Designing a nanobody against a pentapeptide repeat protein

The surface this nanobody covers lies in the N-terminal part of its target, a pentapeptide repeat-containing protein from Actinomycetes. It consists of loops and short strands, with a polar stretch near the start of the chain followed by a mix of hydrophobic and charged residues. All structures and outcomes here are computed, so any effect on binding is a prediction and has not been measured.

Target: MAPHRQTFVDCLLRDVDFAGAALTGVSFPGTTLDGVDFTKATLTRVDLSEATALGITSGVAALKGATISTPQLLDIAPALAQHIGLTVKDA

Starting nanobody, the binder: QVKLQESGGGLVQPGGSLRLSCASSVPISSFDSMGWYRQAPGKQRELVAGILGSGHTFYADSVKGRFTISRDDAKNTVFLQMNSLTTEDTAVYYCNAQTVDDDDLYNYWGQGTQVTVSS

Predicted complex (target, then binder):
Amino acid sequence: MAPHRQTFVDCLLRDVDFAGAALTGVSFPGTTLDGVDFTKATLTRVDLSEATALGITSGVAALKGATISTPQLLDIAPALAQHIGLTVKDA
Amino acid sequence: QVKLQESGGGLVQPGGSLRLSCASSVPISSFDSMGWYRQAPGKQRELVAGILGSGHTFYADSVKGRFTISRDDAKNTVFLQMNSLTTEDTAVYYCNAQTVDDDDLYNYWGQGTQVTVSS
Repeated sequence: MAPHRQTFVDCLLRDVDFAGAALTGVSFPGTTLDGVDFTKATLTRVDLSEATALGITSGVAALKGATISTPQLLDIAPALAQHIGLTVKDA
Repeated sequence: QVKLQESGGGLVQPGGSLRLSCASSVPISSFDSMGWYRQAPGKQRELVAGILGSGHTFYADSVKGRFTISRDDAKNTVFLQMNSLTTEDTAVYYCNAQTVDDDDLYNYWGQGTQVTVSS
């Protein structure tokens, strides 16, 4: 089946699981991601740069090739650390 | 001209059920996706459930297991069955449909239907 396109505009994605979804050209203008799980999703040409927040809990590997902004790098740093197996704790 | 019209909202007791309908003026098979969003006063509009042209569905965890999105292509209608309602489900519910022609996104919204869960 061909991937389907989806744009999430000016909304909140809270605790959404995209398992099994095949999406291309996914973008999030003005949209807040809070607890989103991309594990087992197939995503192509993902543009995250217009999202207001990137609260991604799992599945960052599905975002290979995605575009982010510099402030968003801080938002996804915990998920990236978890993906590569870093332990992060407050001293 | 694509028009989406929601119906089925209303007042219901906690634990009750409602079924929302979203009728389309064009065949819903022409959409890449359809979905239901909700917005309570003072809050950001949030995704409730979506359905892709393939039939794949996805849900916010807060409604998973209680709400079911479905579609009937012959009736050009998408539905949201809402069970085990709580006061936290009180909101205006909006139907959304999207299609992409080449690189252009076309995004359509209904007018909204009020759902109020109150004893």

Residues are numbered sequentially along each chain, without an antibody numbering scheme. At the start, the binder's framework lies along target residues V9 to D17, its CDR2 reaches from H4 to the region around F18, and its CDR1 and CDR3 meet R5 to T7. Every replacement is in the binder, and each mutant is made from and compared with the best design so far.

1. What do Y59→R, Q98→S, D102→V and N107→R do together? In CDR3, Q98 hydrogen-bonds to target Q6 and the T7 backbone, N107 grazes V9, and D102 has no steady partner. Y59, in CDR2, skims target D15 to D17. Prediction: the mutant ranks far worse. It has no reliable modelled position on the target. Serine may be too short for the bonds Q98 made, but any of the four could be responsible.

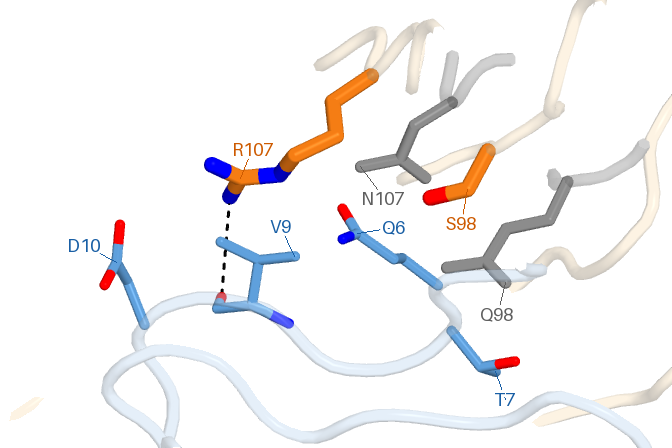
Q98→S and N107→R near target Q6, T7, V9 and D10, with old side chains gray, new ones orange and target residues blue. Throughout, dashed lines are the polar contacts of just the one model drawn; some don't hold up in repeat predictions, and the text doesn't count them.

2. How about S33→A, L52→T, Y59→V and Q98→N? S33 in CDR1 and Q98 both hydrogen-bond to target Q6, L52 in CDR2 rests against H4 and L23, and Y59 is peripheral. Prediction: the effect is strongly negative. The binder's placement becomes uncertain. Removing a hydroxyl and shortening an amide may leave Q6 without its partners, though neither replacement is tested alone.

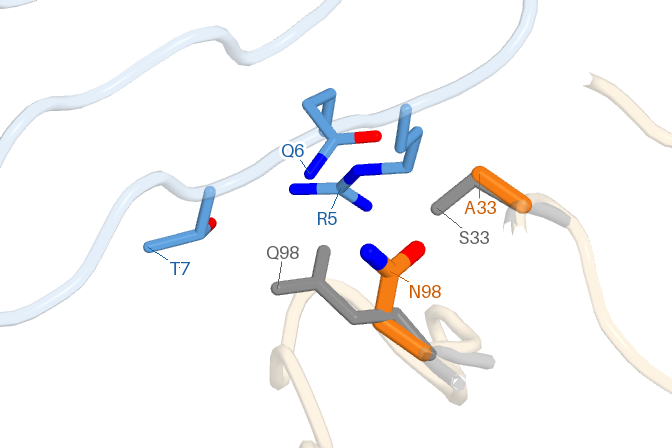
Q98→N and S33→A, overlaid on the earlier pose, with target R5, Q6 and T7.

3. Is there room for S33→V and G53→K? S33 bonds to target Q6, while G53 in CDR2 just brushes H4. Prediction: the pair is very damaging. No dependable pose emerges. Valine cannot make serine's hydrogen bond, and lysine adds bulk and positive charge near the target's H4 and R5, so either could be the cause.

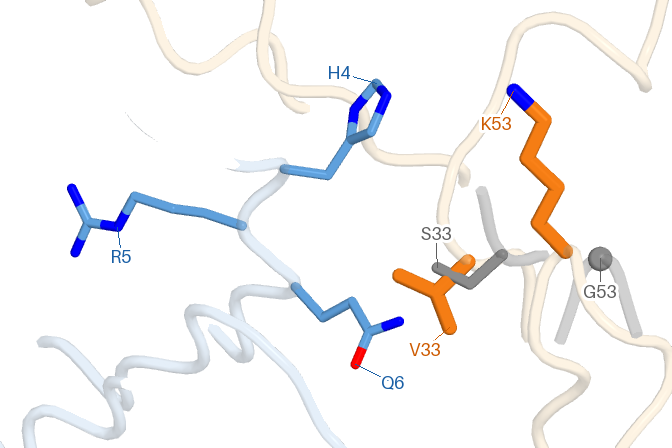
S33→V and G53→K beside target H4, R5 and Q6.

4. What follows from S54→E and V100→I? The backbone of S54 in CDR2 hydrogen-bonds to target H4, and V100 in CDR3 leans on R5. Prediction: this mutant ranks far better, and both replacements are kept. E54 now lies against H4 and I100 stays on R5, although the backbone bond at 54 and one from binder R45 to target V9 disappear. An acid may suit this basic stretch, and isoleucine may cover more of R5, but their contributions cannot be separated.

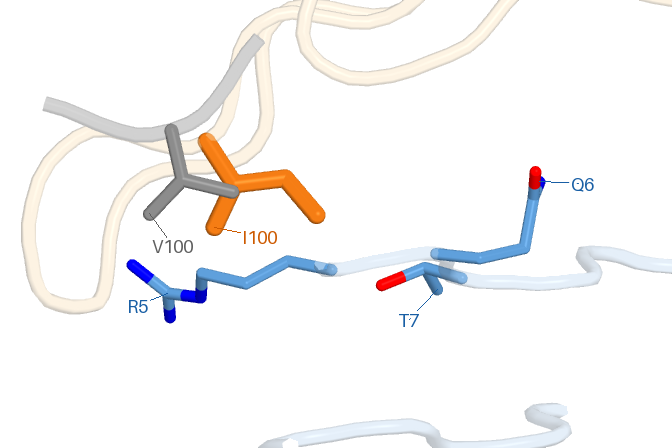
V100→I next to target R5, Q6 and T7.

5. What does an aromatic ring do in S33→Y? The small serine hydrogen-bonds to target Q6. Prediction: the mutant ranks lower. Y33 reaches target F8, and binder L52 and I100 gain contacts with Q6 and H4, respectively. However, Q6 loses its hydrogen bonds to both position 33 and Q98, and E54 leaves H4. In this setting, the new packing apparently fails to repay those losses.

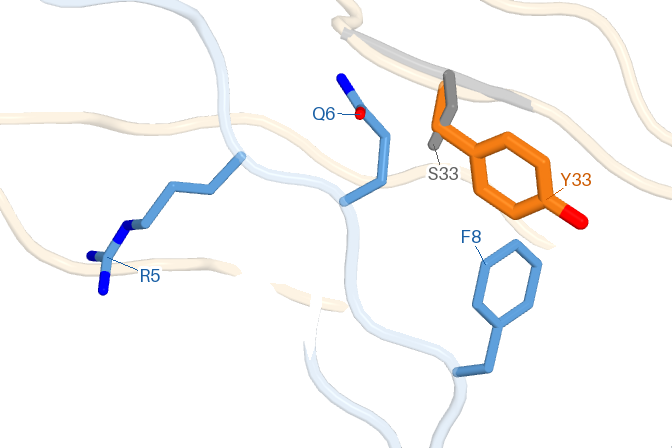
S33→Y with target R5, Q6 and F8.

6. How does CDR2 respond to E54→S and F58→N? E54 touches target H4, and F58 nestles against the rings of F8 and F18. Prediction: binding is expected to be greatly impaired. The modelled complex is no longer trustworthy. Serine merely restores the starting residue, so suspicion falls on placing a polar asparagine against two hydrophobic rings.

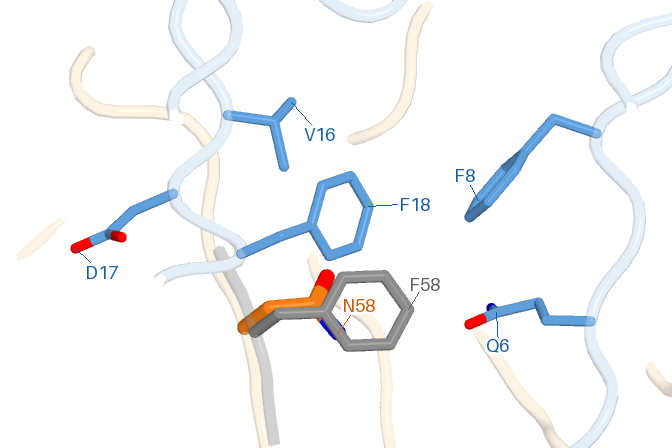
F58→N among target Q6, F8, V16, D17 and F18.

7. What about H56→R with F58→L? H56 in CDR2 lies over target G20 and A21, and F58 meets F8 and F18. Prediction: the mutant ranks much lower. It finds no convincing pose. Arginine may fit the shallow glycine and alanine surface poorly, or leucine may be the wrong shape for the rings.

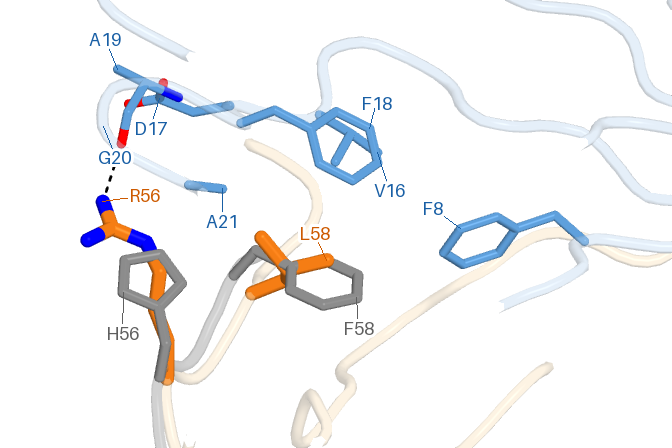
H56→R and F58→L near target F8 and V16 through A21.

8. What happens with S33→D, F58→D, D101→Q and D102→E? S33 bonds to target Q6 and F58 contacts F8 and F18. In CDR3, D101 has no lasting contact and D102 only grazes R5. Prediction: the combination is severely damaging. Where the binder sits becomes unclear. Burying a charge against phenylalanines is usually costly, which makes D58 a plausible culprit.

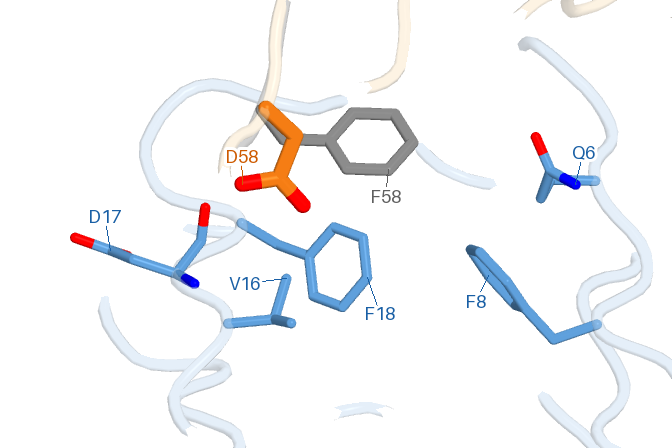
F58→D, overlaid on the earlier pose, with target Q6, F8 and F18.

9. Does M34→G matter? This CDR1 methionine makes no steady contact with the target. Prediction: the replacement is advantageous and is carried forward. Glycine has no steady contact either, so the contacts do not explain the gain. A change in the shape or flexibility of CDR1 is one possibility.

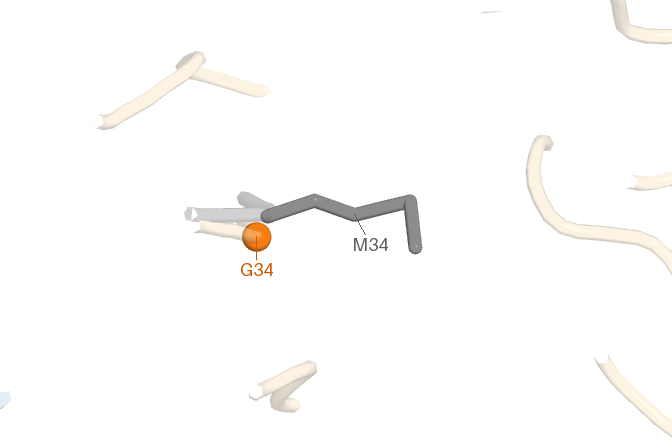
M34→G, with no target residue close enough to be drawn.

10. What does F58→N do by itself? The phenylalanine still sits against target F8 and F18. Prediction: the effect is strongly negative. This replacement alone is enough to leave the pose unresolved, which supports the idea that the target's aromatic patch needs a hydrophobic partner.

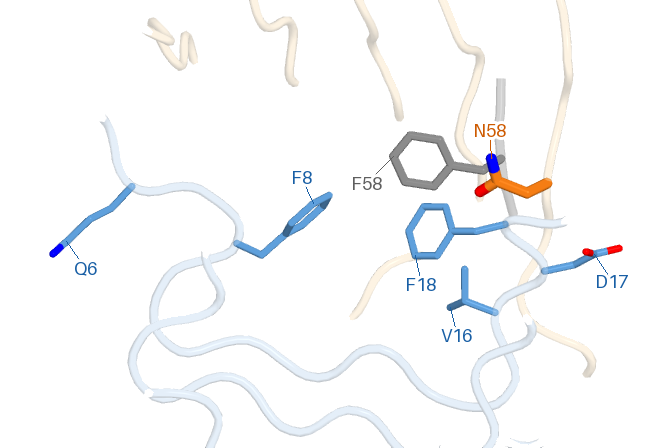
F58→N facing target F8 and F18, with Q6, V16 and D17 also shown.

11. How do S33→Y, F58→I, I100→Q and N107→L combine? S33 bonds to target Q6, F58 meets F8 and F18, I100 touches R5 and Q6 with a backbone bond to R5, and N107 skims V9. Prediction: the mutant ranks higher, and all four replacements are kept. Y33 lies against Q6 and F8, I58 retains both rings, Q100 hydrogen-bonds to the P3 backbone, and L107 covers T7 and V9. Binder D32 gains hydrogen bonds to H4 and Q6, while Q98 loses its bond to Q6. Since Y33 was unfavorable alone, its value may depend on its neighbors, or the other replacements may outweigh it.

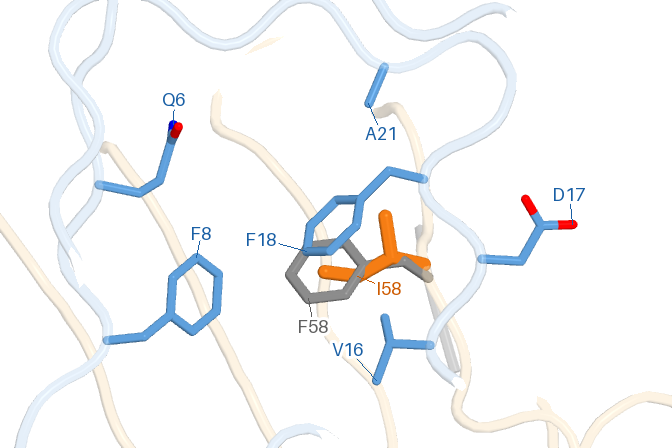
F58→I with target Q6, F8, V16, D17, F18 and A21.

12. What comes of D32→H, I58→L, Q100→L and L105→H? D32 in CDR1 bonds to target H4 and Q6, I58 touches F8 and F18, Q100 bonds to P3, and L105 in CDR3 spans R5 to T7. Prediction: this mutant ranks far worse. H32 switches to the backbone of target T24, L58 keeps only F18, L100 has no steady partner, and H105 moves to H4. The hold on the target's N-terminal stretch seems to be disrupted, with no single replacement clearly to blame.

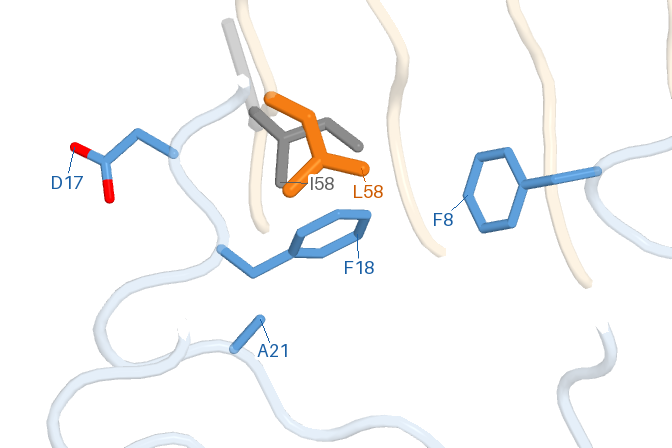
I58→L near target F8, D17, F18 and A21.

13. What is the effect of Y59→M? The tyrosine only brushes target D15, V16 and D17. Prediction: the replacement is tolerated, ranking about the same, and is not adopted. M59 forms a main-chain hydrogen bond with the D17 backbone. That bond needs no particular side chain, and the ring appears to contribute little.

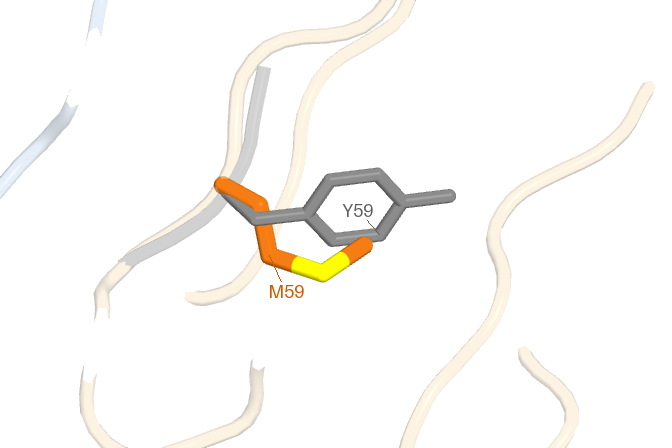
Y59→M, with no target residue near enough to appear.

14. What if Q100→I restores the earlier isoleucine? Q100 hydrogen-bonds to the backbone of target P3. Prediction: the replacement greatly impairs modelled binding. I100 returns to R5 and cannot make the P3 bond. Binder L47 gains F8, but D32 loses its packing with H4, L52 leaves Q6, and H56 loses a bond to the A19 backbone. Isoleucine was part of an earlier gain, so glutamine's advantage may belong to the present arrangement of loops.

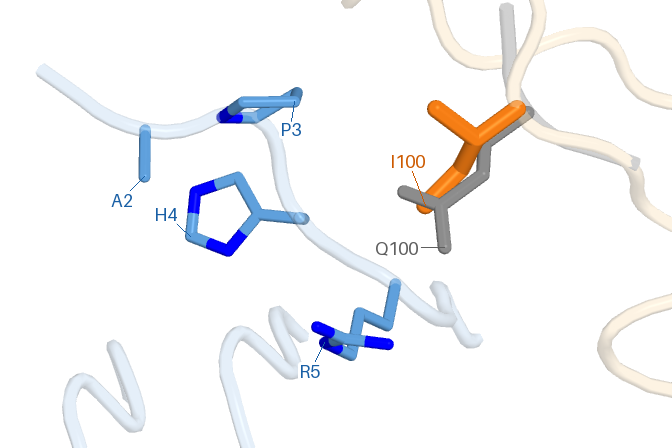
Q100→I beside target A2, P3, H4 and R5.

15. How do D32→G, E54→R, Y59→T and L105→F fare? D32 bonds to target H4 and Q6, and L105 covers R5 to T7. E54 grazes H4 and A22, and Y59 skims D15 to D17. Prediction: the effect is heavily negative. G32 hardly reaches R5, R54 has no steady contact, and F105 holds only R5. T59 bonds to the D17 backbone and binder E46 gains a salt bridge to R14, but losing the contacts around H4 and Q6 probably matters more.

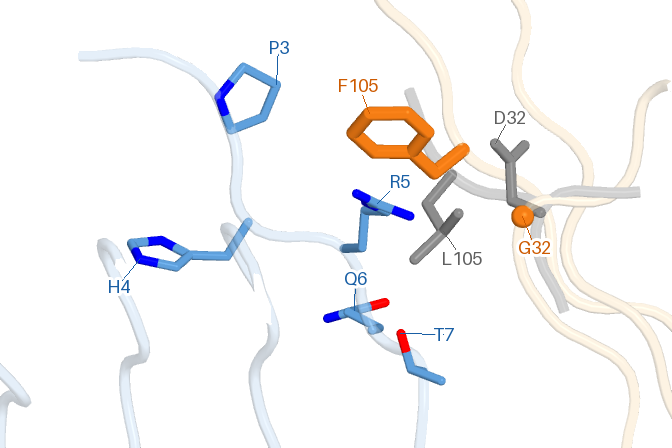
L105→F and D32→G along target P3 through T7.

16. What do H56→I and L105→F change? H56 lies over target G20 and A21 and hydrogen-bonds to the A19 backbone, while L105 spans R5 to T7. Prediction: the mutant ranks worse. I56 keeps the packing but not the bond, and F105 touches R5 and T7 but not Q6. Binder D32 also loses its bond to Q6, and I58 leaves F8. Either the missing polar group or the bulkier ring could be responsible.

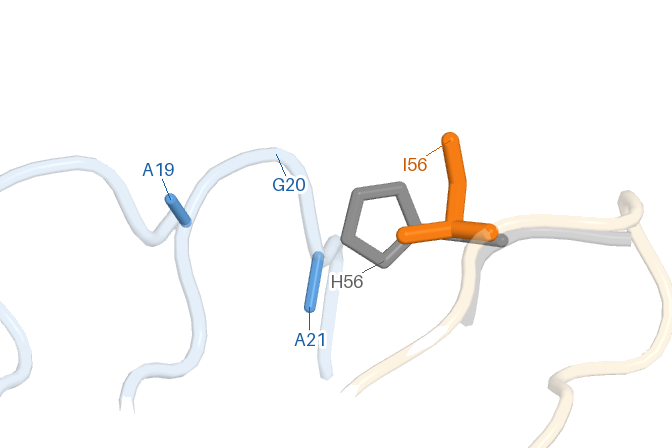
H56→I against target A19, G20 and A21.

17. How do the conservative replacements L52→I and E54→Q compare? L52 touches target Q6 and L23, and E54 is at the fringe of H4 and A22. Prediction: the pair is damaging. I52 retains only L23, and Q54 has no stable contact. Isoleucine's different branching may cost the reach to Q6, though the lost charge could matter too.

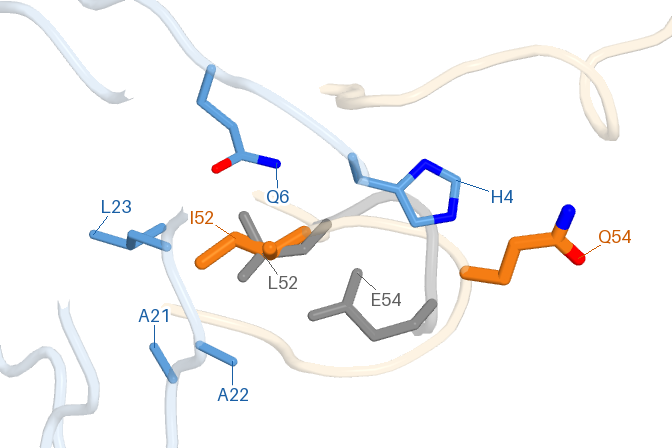
L52→I and E54→Q near target H4, Q6 and A21 through L23.

18. What does a small polar residue do in Y59→N? Y59 has only glancing contact with target D15 to D17. Prediction: the effect is neutral, and tyrosine stays. N59 makes the same backbone bond to D17 as methionine did, again suggesting that this side chain matters little.

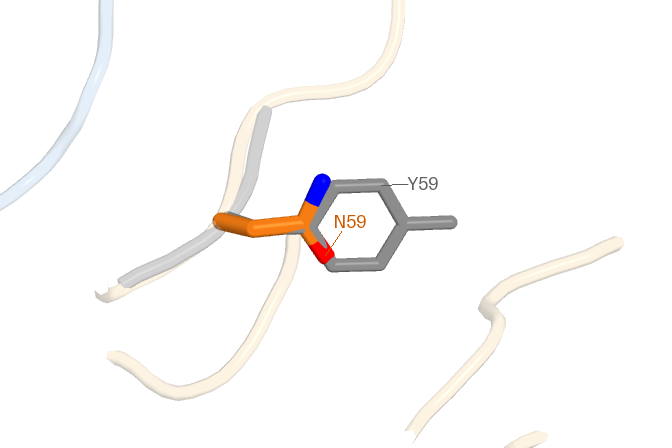
Y59→N, with no target residue within drawing range.

19. What results from Y33→F, L52→Y, Q100→N and L107→T? Y33 touches target Q6 and F8, L52 meets Q6 and L23, Q100 bonds to P3, and L107 covers T7 and V9. Prediction: the mutant ranks much worse. Y52 gains a hydrogen bond to Q6 but leaves L23, N100 bonds to the R5 backbone instead of P3, and T107 only grazes T7. Both F33 and I58 lose F8, so reduced hydrophobic coverage is a likely contributor.

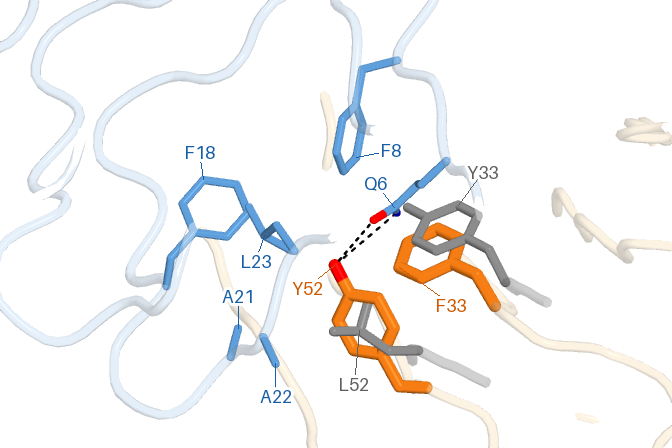
L52→Y and Y33→F with target Q6, F8, F18 and A21 through L23.

The best design overall is mutant 11, which carries S33→Y, M34→G, S54→E, F58→I, V100→Q and N107→L. It ranks far better than the start, and its interface is predicted with confidence.

Final nanobody: QVKLQESGGGLVQPGGSLRLSCASSVPISSFDYGGWYRQAPGKQRELVAGILGEGHTIYADSVKGRFTISRDDAKNTVFLQMNSLTTEDTAVYYCNAQTQDDDDLYLYWGQGTQVTVSS

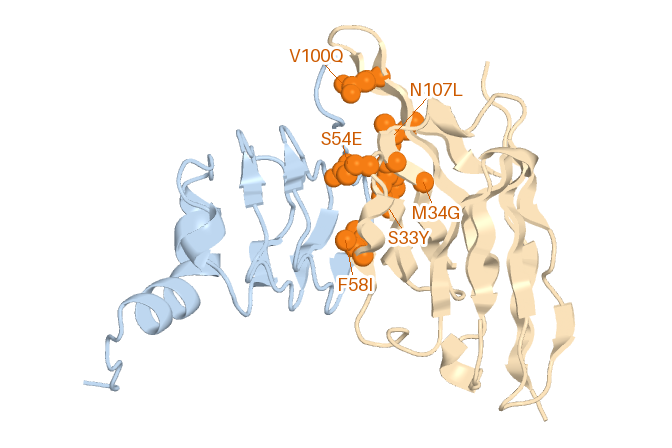
The final complex, with the target pale blue, the binder pale orange and side chains that differ from the start as orange spheres.

For this target, the predictions favor a hydrophobic side chain at binder position 58, such as isoleucine or phenylalanine, against target F8 and F18. Along the target's N-terminal stretch they favor hydrogen-bonding partners: Q100 for the P3 backbone, D32 for H4 and Q6, and Q98 for the T7 backbone. The best design surrounds these with packing from Y33, L52, L105 and L107, while H56 both covers G20 and A21 and bonds to A19. Support is clearest at 58 and 100, which were each replaced alone.

The binder's framework supplies the rest, though it was never varied. Y37 and Q44 to L47 lie along target C11 to V16, D61 pairs with the D15 backbone, and K64 forms a salt bridge with D17.

The predictions favor glycine over methionine at 34 and accept tyrosine, methionine or asparagine at 59. They argue against a polar residue at 58, isoleucine at 100 in the final setting, tyrosine at 33 without accompanying replacements, and combinations that give up the contacts with target H4, Q6 and F8.